Reshaping an antibody Fv against a DUF433 protein

The binder covers a patch of helices and loops, part hydrophobic and part charged, on a DUF433 domain-containing protein from Nitrospira sp. Every structure and binding effect described here is computed, not measured.

Target: MTTATSHPYIVSSDNILHGTPIVAGTRTPVRAIAELWKFGVAPEEILVRLPQLTLAQVFDALSYYQDQRSAIDEDIARQRVSADQIHPRLR

Starting Fv: VH: EVQLVESGGGLVQPGGSLRLSCAASGFDIDDVELHWVRQAPGKGLEWVASIIAEIDLISYADSVKGRFTISADTSKNTAYLQMNSLRAEDTAVYYCARLDRARGSGGGSEIALGYWGQGTLVTVSS VL: DIQMTQSPSSLSASVGDRVTITCRASQSVGNFLAWYQQKPGKAPKLLIYSATTLQSGVPSRFSGSRSGTDFTLTISSLQPEDFATYYCQQLGAGNTFGQGTKVEIK

Modelled complex:
Amino acid sequence: MTTATSHPYIVSSDNILHGTPIVAGTRTPVRAIAELWKFGVAPEEILVRLPQLTLAQVFDALSYYQDQRSAIDEDIARQRVSADQIHPRLR
Amino acid sequence: EVQLVESGGGLVQPGGSLRLSCAASGFDIDDVELHWVRQAPGKGLEWVASIIAEIDLISYADSVKGRFTISADTSKNTAYLQMNSLRAEDTAVYYCARLDRARGSGGGSEIALGYWGQGTLVTVSS
Amino acid sequence: DIQMTQSPSSLSASVGDRVTITCRASQSVGNFLAWYQQKPGKAPKLLIYSATTLQSGVPSRFSGSRSGTDFTLTISSLQPEDFATYYCQQLGAGNTFGQGTKVEIK
Repeated sequence: MTTATSHPYIVSSDNILHGTPIVAGTRTPVRAIAELWKFGVAPEEILVRLPQLTLAQVFDALSYYQDQRSAIDEDIARQRVSADQIHPRLR
Repeated sequence: EVQLVESGGGLVQPGGSLRLSCAASGFDIDDVELHWVRQAPGKGLEWVASIIAEIDLISYADSVKGRFTISADTSKNTAYLQMNSLRAEDTAVYYCARLDRARGSGGGSEIALGYWGQGTLVTVSS
Repeated sequence: DIQMTQSPSSLSASVGDRVTITCRASQSVGNFLAWYQQKPGKAPKLLIYSATTLQSGVPSRFSGSRSGTDFTLTISSLQPEDFATYYCQQLGAGNTFGQGTKVEIK
């Protein structure tokens, strides 16, 4: 089941993507939003690529990322190393 | 100097396969988004596919989904377009292009295909 | 899918004329619109991005404007080197080019 966080649009769930933080009501992990933003994709362009989201959700995910930067960055690195061998990546 | 050089075009029969290469210089392909755009003889531009290699973000036009695969080899600074099950309507000059991004003053993205290669011709004919 | 309707498909004009080319998006693309020039046998060249911003090195006679989903490329005083085909491209939702406008110098 999902567990609320201090961020109104961000939840975590042991049953979805192995507990990674996601946008509530979607399967979109915070790390996907963070990766786009870190690459240089502005929040408004992120909506073009992830049209199931609202701008408020995107900003909340980025705020969550800033609060949990080390954990999310480490998760991004782990996902890239092991995605094809151990766990499906959200695509 | 930023350059993109396409290669691998040629004559192929319907149902055949061909792999195009886009060799990049002057920048790291991991730092950018690359696009393939094609142009049938005497026709307009048609977007084909894009990749952000750093985050494995790939998109395809509906006309090529399931038949074409875009990829990148960052150690060779080269992107690829693997084209399978080719049809006569795939006949075109294929361009590789780099998406340029800048931040607008309001925080929005300013994007366009700023750098293009010379193109490579693919002819699908019996 | 966003469709880009570009008009006219071709035009003929004299050196010095003001030329206007339009693209209409089937739905909002924001400012995610670019204009390209293509001469025969060459790759496209970026002219304008973000609907209105002139690319570095492009002559100031080129300009872009937006009114809602209607986008316009204007050449204020056509020069002989402006003989080419022009394309708009939306980058808002997917990637779609207009059909192109061939500009011929009389």

HC and LC denote the heavy and light chains, each numbered sequentially. Each candidate is compared with the parent, the best design so far.

Initially, HC Ile52 and Glu54 rest on target Phe39, and HC Ile55 on target Glu35 and Leu36. HC Glu33, Glu54 and Arg101 form salt bridges with target Arg49, Arg80 and Glu45, respectively. Target Glu45 also meets HC Ser109, HC Ile111 and LC Phe32, the last of which touches target Val48 too.

The first candidate, HC p.Glu33Leu/p.Leu99Pro with LC p.Gly92Pro, appears highly detrimental to predicted binding. It cannot be placed reliably on the target. Leucine cannot keep the bridge to target Arg49, and the prolines may distort both CDR3 loops at sites that only graze the target.

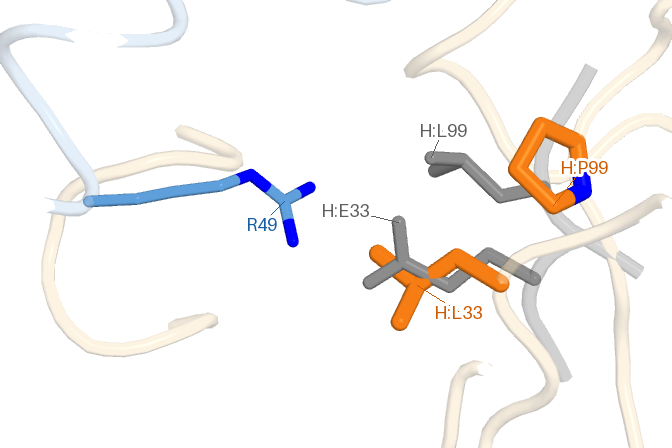
HC p.Glu33Leu/p.Leu99Pro is overlaid on the parent's pose near target Arg49, with old side chains gray, new ones orange and target residues blue. Only one of the repeated predictions is pictured each time, with dashes for its possible hydrogen bonds; only those that persist from model to model count as bonds in the text.

Computationally, the binder carrying HC p.Glu54Asp/p.Leu57Phe binds favorably compared with the parent, and replaces it. HC Asp54 still touches target Phe39, but trades the salt bridge with target Arg80 for a backbone hydrogen bond. Where leucine merely brushed target Leu36, HC Phe57 lies against target Leu36, Arg49 and Leu50. The broader ring plausibly fills this largely nonpolar spot better.

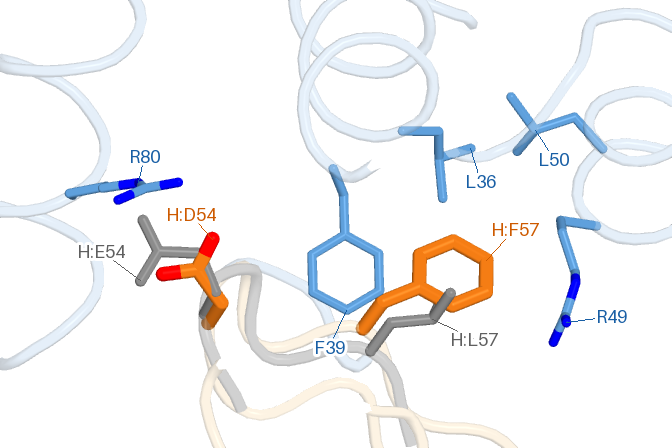
HC p.Glu54Asp/p.Leu57Phe is shown with target Leu36, Phe39, Arg49, Leu50 and Arg80.

Predicted binding after HC p.Ile52Pro/p.Ile58Trp deteriorates sharply, and no dependable pose emerges. HC Ile58 has no steady contact to lose, but HC Ile52 sits on target Phe39. Proline or the bulky tryptophan could reshape CDR-H2.

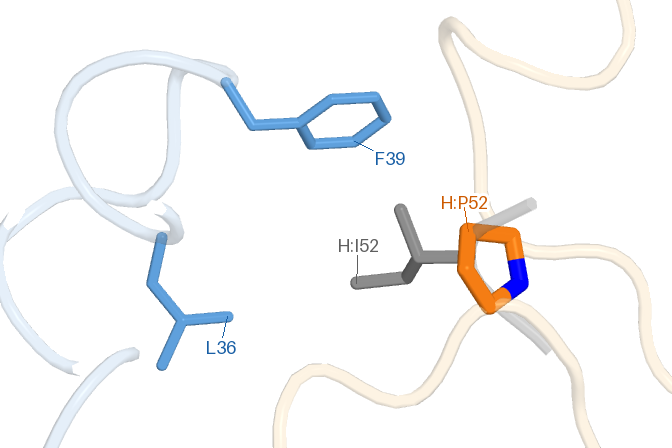
HC p.Ile52Pro is overlaid on the parent's pose near target Leu36 and Phe39.

In this binder, HC p.Ile52Asp/p.Asp56Ser greatly reduces predicted binding and leaves the pose uncertain. HC Asp56 has no stable contact, so suspicion falls on putting a carboxylate, which is costly to strip of water, beside target Phe39.

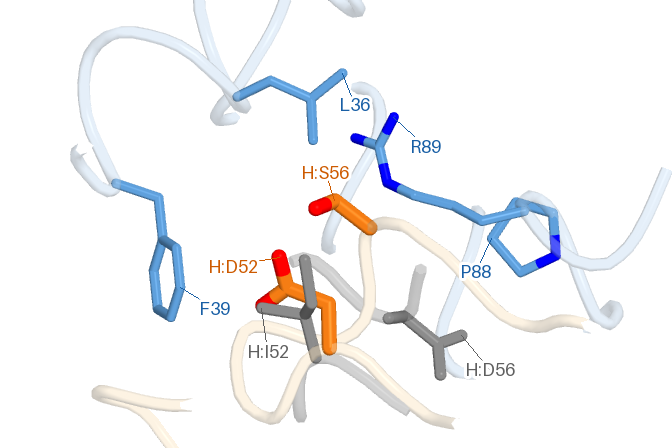
HC p.Ile52Asp/p.Asp56Ser is overlaid on the parent's pose near target Leu36, Phe39, Pro88 and Arg89.

HC p.Asp54Gly/p.Asp56Glu with LC p.Phe32Ala likely disfavors complex formation in the model. HC Glu56 gains a salt bridge to target Arg89, but HC Gly54 lets go of target Phe39 and Arg80, and LC Ala32 of target Glu44, Glu45 and Val48. The pose shifts, and HC Ser109 loses its hydrogen bond to target Glu45. The new bridge apparently cannot repay these losses.

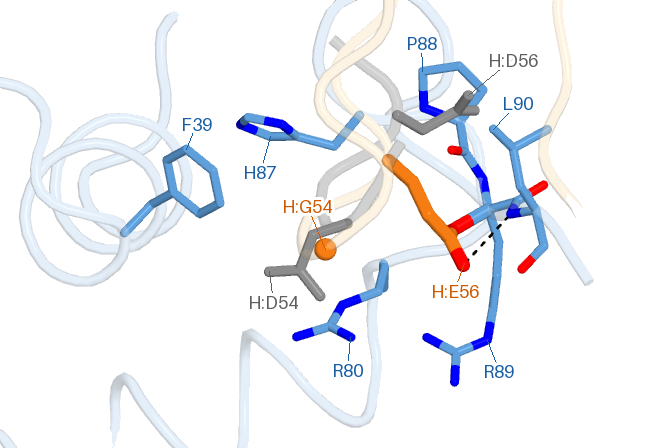
HC p.Asp54Gly/p.Asp56Glu is shown with target residues including Phe39, Arg80 and Arg89.

Introducing HC p.Ile55Glu/p.Arg101His/p.Ser109Asp greatly decreases predicted affinity, with no trustworthy placement. In the parent, HC Ile55 adjoins target Glu35 and Leu36, while HC Arg101 and Ser109 bond to target Glu45. Adding acids beside target glutamates while removing a positive charge probably creates repulsion.

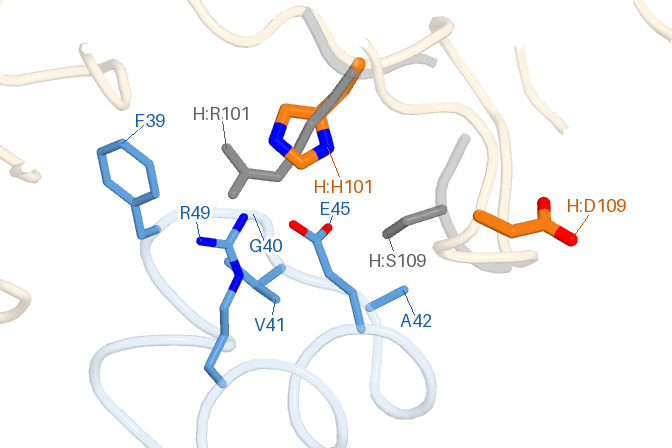
HC p.Arg101His/p.Ser109Asp is overlaid on the parent's pose near target Ala42, Glu45 and Arg49.

HC p.Ile52Asp/p.Asp54Ser appears very damaging to predicted binding, and the pose is unresolved. Both original residues touch target Phe39. The repeated result with HC Asp52 suggests that this aromatic surface needs a nonpolar neighbor.

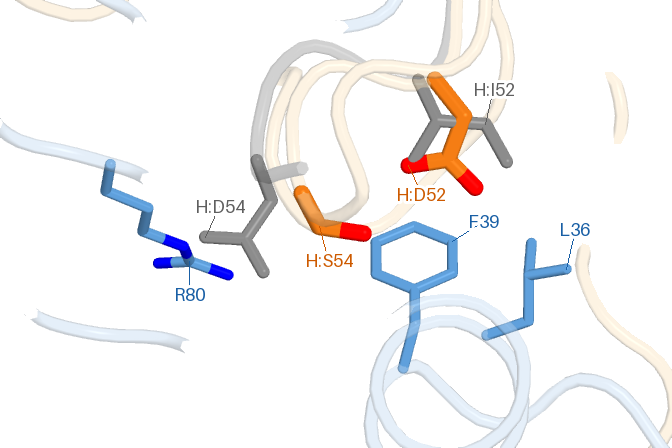
HC p.Ile52Asp/p.Asp54Ser is overlaid on the parent's pose near target Leu36, Phe39 and Arg80.

Computationally, the candidate with HC p.Arg101His/p.Ser109His binds less well than the parent. In a shifted pose, HC His101 touches target Phe39 and hydrogen-bonds to target Glu45, but the salt bridge is gone. HC His109 still contacts that glutamate, without serine's hydrogen bonds to it and to the backbone of target Ala42. Mostly neutral histidines seem poorer partners for this acid.

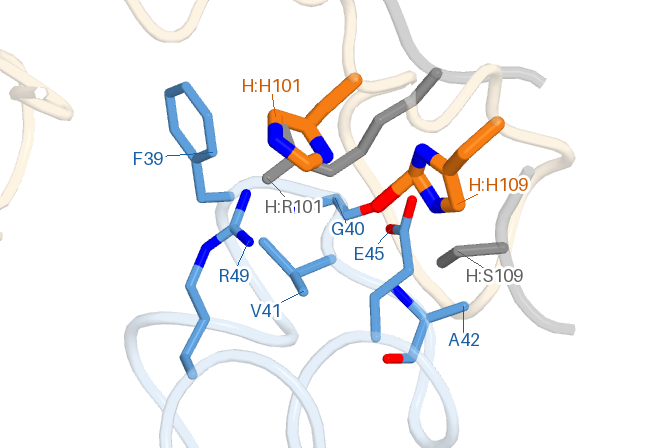
HC p.Arg101His/p.Ser109His is shown near target Phe39, Ala42 and Glu45, with the parent overlaid on the new pose.

Modelled binding after HC p.Leu99Glu/p.Arg103Ile falls steeply, and no convincing pose is found. HC Leu99 only skims target Glu45 and Arg49, and HC Arg103 skims target Ala42, so lost contacts explain little. A more negative CDR-H3 may sit badly beside target Glu45.

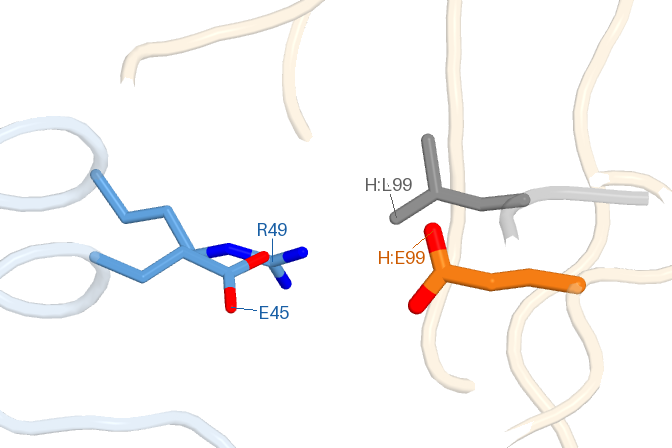
HC p.Leu99Glu is shown with target Glu45 and Arg49.

In this binder, HC p.Arg101Lys/p.Ser109Thr strongly reduces predicted binding and leaves placement doubtful. Charge and hydroxyl both survive, so the bonds to target Glu45 may depend on exact shape. Lysine lacks arginine's flat, multi-donor head, and threonine adds a methyl group.

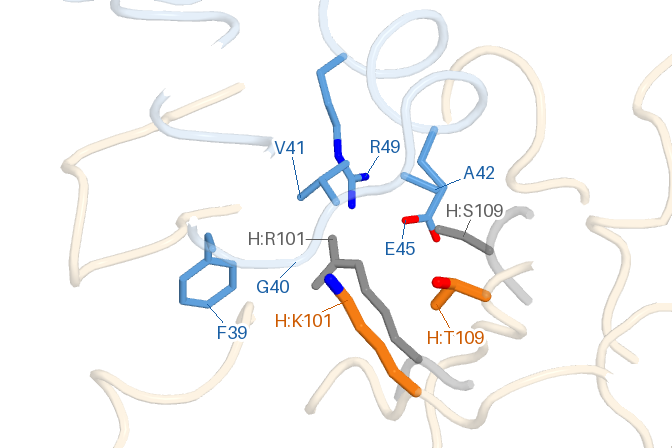
HC p.Arg101Lys/p.Ser109Thr is shown with target residues including Ala42, Glu45 and Arg49.

HC p.Ile52Arg/p.Phe57Val/p.Leu99Gly is predicted to disfavor complex formation heavily, yielding no reliable pose. It puts a charge beside target Phe39, removes the ring that covers target Leu36, Arg49 and Leu50, and may loosen CDR-H3. Any of these could contribute.

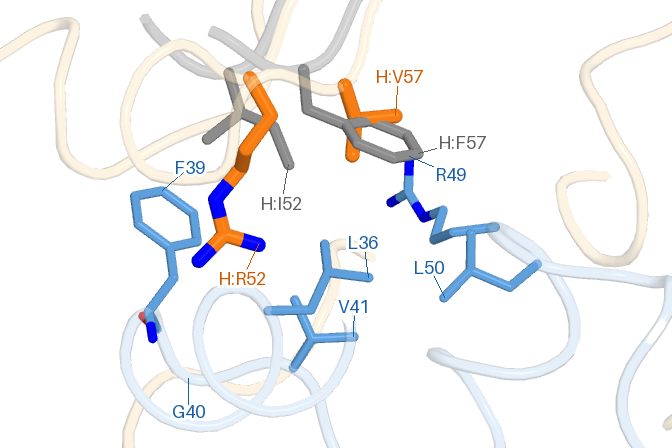
HC p.Ile52Arg/p.Phe57Val is overlaid on the parent's pose near target Leu36, Phe39, Arg49 and Leu50.

Introducing HC p.Asp54Arg/p.Gly114Ala with LC p.Ala93Pro increases predicted affinity, making this the new parent. HC Arg54 keeps contact with target Phe39, though not the backbone hydrogen bond to target Arg80, and HC Ala114, like the glycine, has no steady contact. LC Pro93 reaches target Val48 and Pro51, which alanine did not, and HC Arg101 now touches target Val41. The added nonpolar contact is a plausible cause, though no change is isolated.

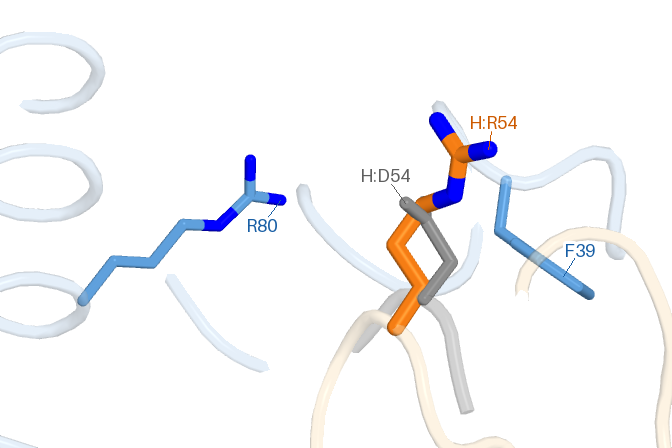
HC p.Asp54Arg is shown with target Phe39 and Arg80.

HC p.Glu33Gln/p.Ile52Val appears severely detrimental to predicted binding. The binder adopts a different pose, with HC Val52 still on target Phe39 and HC Gln33 hydrogen-bonded to that residue's backbone. The salt bridge to target Arg49 is lost, and it may have helped orient the Fv.

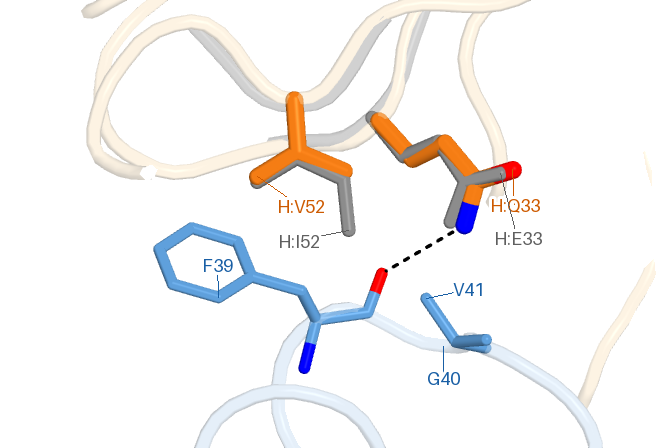
HC p.Glu33Gln/p.Ile52Val is shown near target Phe39, Gly40 and Val41, with the parent overlaid on the new pose.

Computationally, the candidate with HC p.Ile29Val/p.Asp100Phe binds better than the parent and succeeds it. Neither position steadily touches the target before or after. The pose shifts, with HC Arg101 leaving target Val41 and HC Ser109 losing its bond to the backbone of target Ala42. The contacts do not explain the gain.

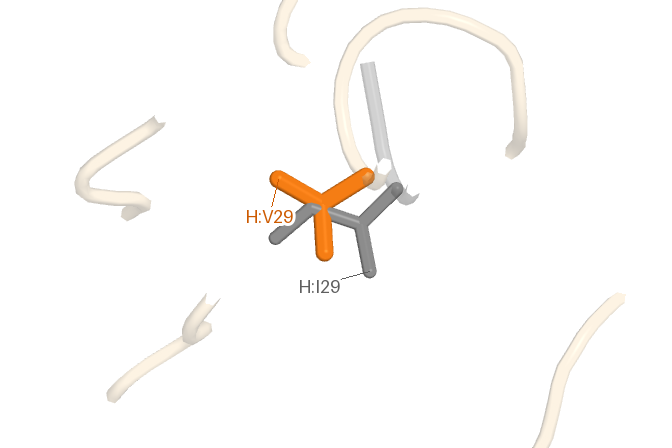
HC p.Ile29Val is shown, with no target residue close enough to draw.

Predicted binding after HC p.Leu99Tyr/p.Ser109Trp with LC p.Phe32Met deteriorates markedly. HC Tyr99 gains hydrogen bonds to target Glu45 and Arg49, but HC Trp109 gives up target Glu45 for Ala42, and LC Met32 retains only target Val48. The pose shifts and LC Pro93 parts from target Pro51. The extra bulk may disrupt the fit around the glutamate.

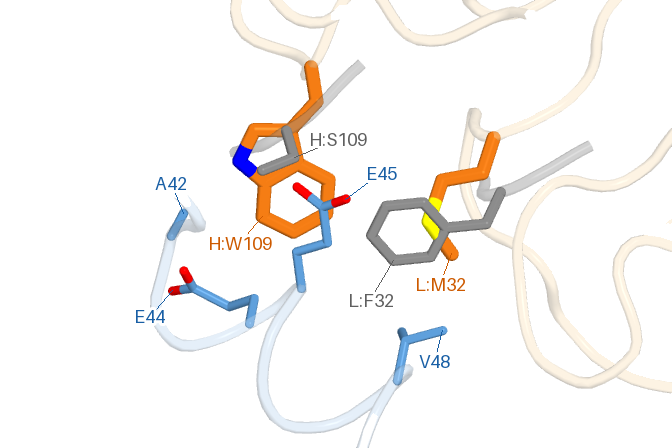
HC p.Ser109Trp and LC p.Phe32Met are shown with target Ala42, Glu44, Glu45 and Val48.

In this binder, HC p.Asp56Gly with LC p.Gln55Tyr does not appreciably alter predicted binding, so the parent stays. HC position 56 loses only a glancing contact with target Arg89, LC position 55 has no steady contact either way, and HC Ser109 regains its bond to the backbone of target Ala42.

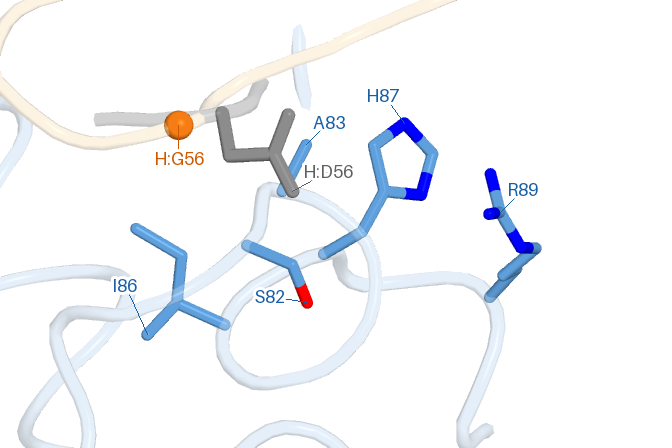
HC p.Asp56Gly is shown with target residues including Ile86, His87 and Arg89.

HC p.Arg54Gln/p.Phe57Lys likely disfavors complex formation, by computation. HC Gln54 keeps the contact with target Phe39 and the backbone hydrogen bond to target Arg80 that arginine makes in the current parent. HC Lys57 loses hold of target Leu36, Arg49 and Leu50, which points to the missing ring as the likelier cause.

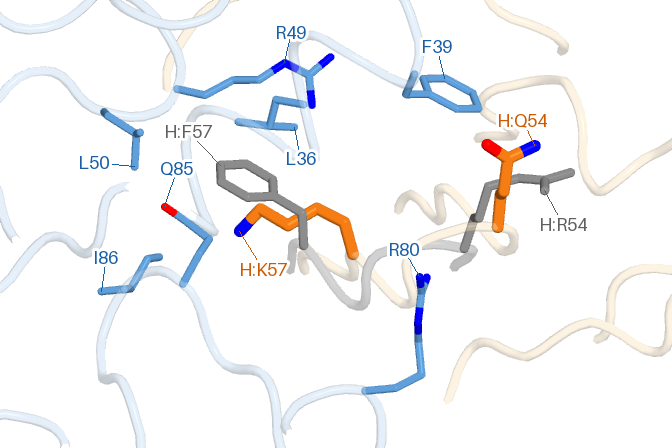
HC p.Arg54Gln/p.Phe57Lys is shown with target residues including Leu36, Phe39, Arg49, Leu50 and Arg80.

Introducing HC p.Asp30Asn/p.Asp56Gly with LC p.Thr53Ile leaves predicted affinity about unchanged, and the parent is kept. Although the pose shifts, HC position 30 still just brushes target Phe39, HC position 56 grazes target Arg91 instead of Arg89, and LC position 53 remains without steady contact.

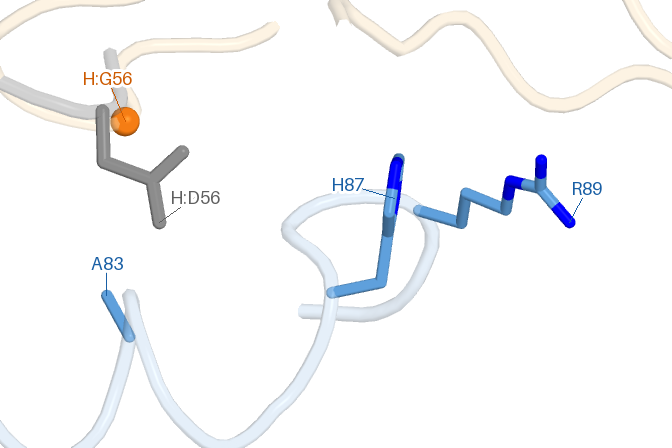
HC p.Asp56Gly is shown with target Ala83, His87 and Arg89.

The best design therefore carries HC p.Ile29Val/p.Glu54Arg/p.Leu57Phe/p.Asp100Phe/p.Gly114Ala and LC p.Ala93Pro. It is predicted to bind far better than the starting Fv, with moderate confidence in the modelled interface.

Final Fv: VH: EVQLVESGGGLVQPGGSLRLSCAASGFDVDDVELHWVRQAPGKGLEWVASIIARIDFISYADSVKGRFTISADTSKNTAYLQMNSLRAEDTAVYYCARLFRARGSGGGSEIALAYWGQGTLVTVSS VL: DIQMTQSPSSLSASVGDRVTITCRASQSVGNFLAWYQQKPGKAPKLLIYSATTLQSGVPSRFSGSRSGTDFTLTISSLQPEDFATYYCQQLGPGNTFGQGTKVEIK

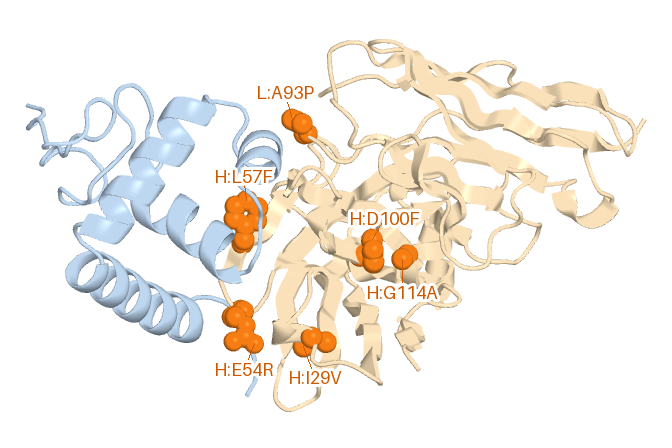
The final complex is shown with the target pale blue, the binder pale orange and side chains that differ from the start as orange spheres.

The predictions favor nonpolar cover of the target's hydrophobic spots: HC Ile52 on target Phe39, HC Ile55 by target Leu36, an aromatic ring at HC 57 over target Leu36, Arg49 and Leu50, LC Phe32 on target Glu45 and Val48, and LC Pro93 by target Pro51. They also favor an acid at HC 33 for target Arg49, and arginine at HC 101 with a small serine at HC 109 for target Glu45. HC 54 accepts either charge, provided, it seems, that it reaches target Phe39, while HC 30 and 56 look tolerant.

The models argue against replacing HC Ile52, adding acids near target Glu35 or Glu45, removing the rings at HC 57 and LC 32, and even conservative swaps at HC 101 and 109 together. Because every candidate combines changes, each single-position preference remains an inference.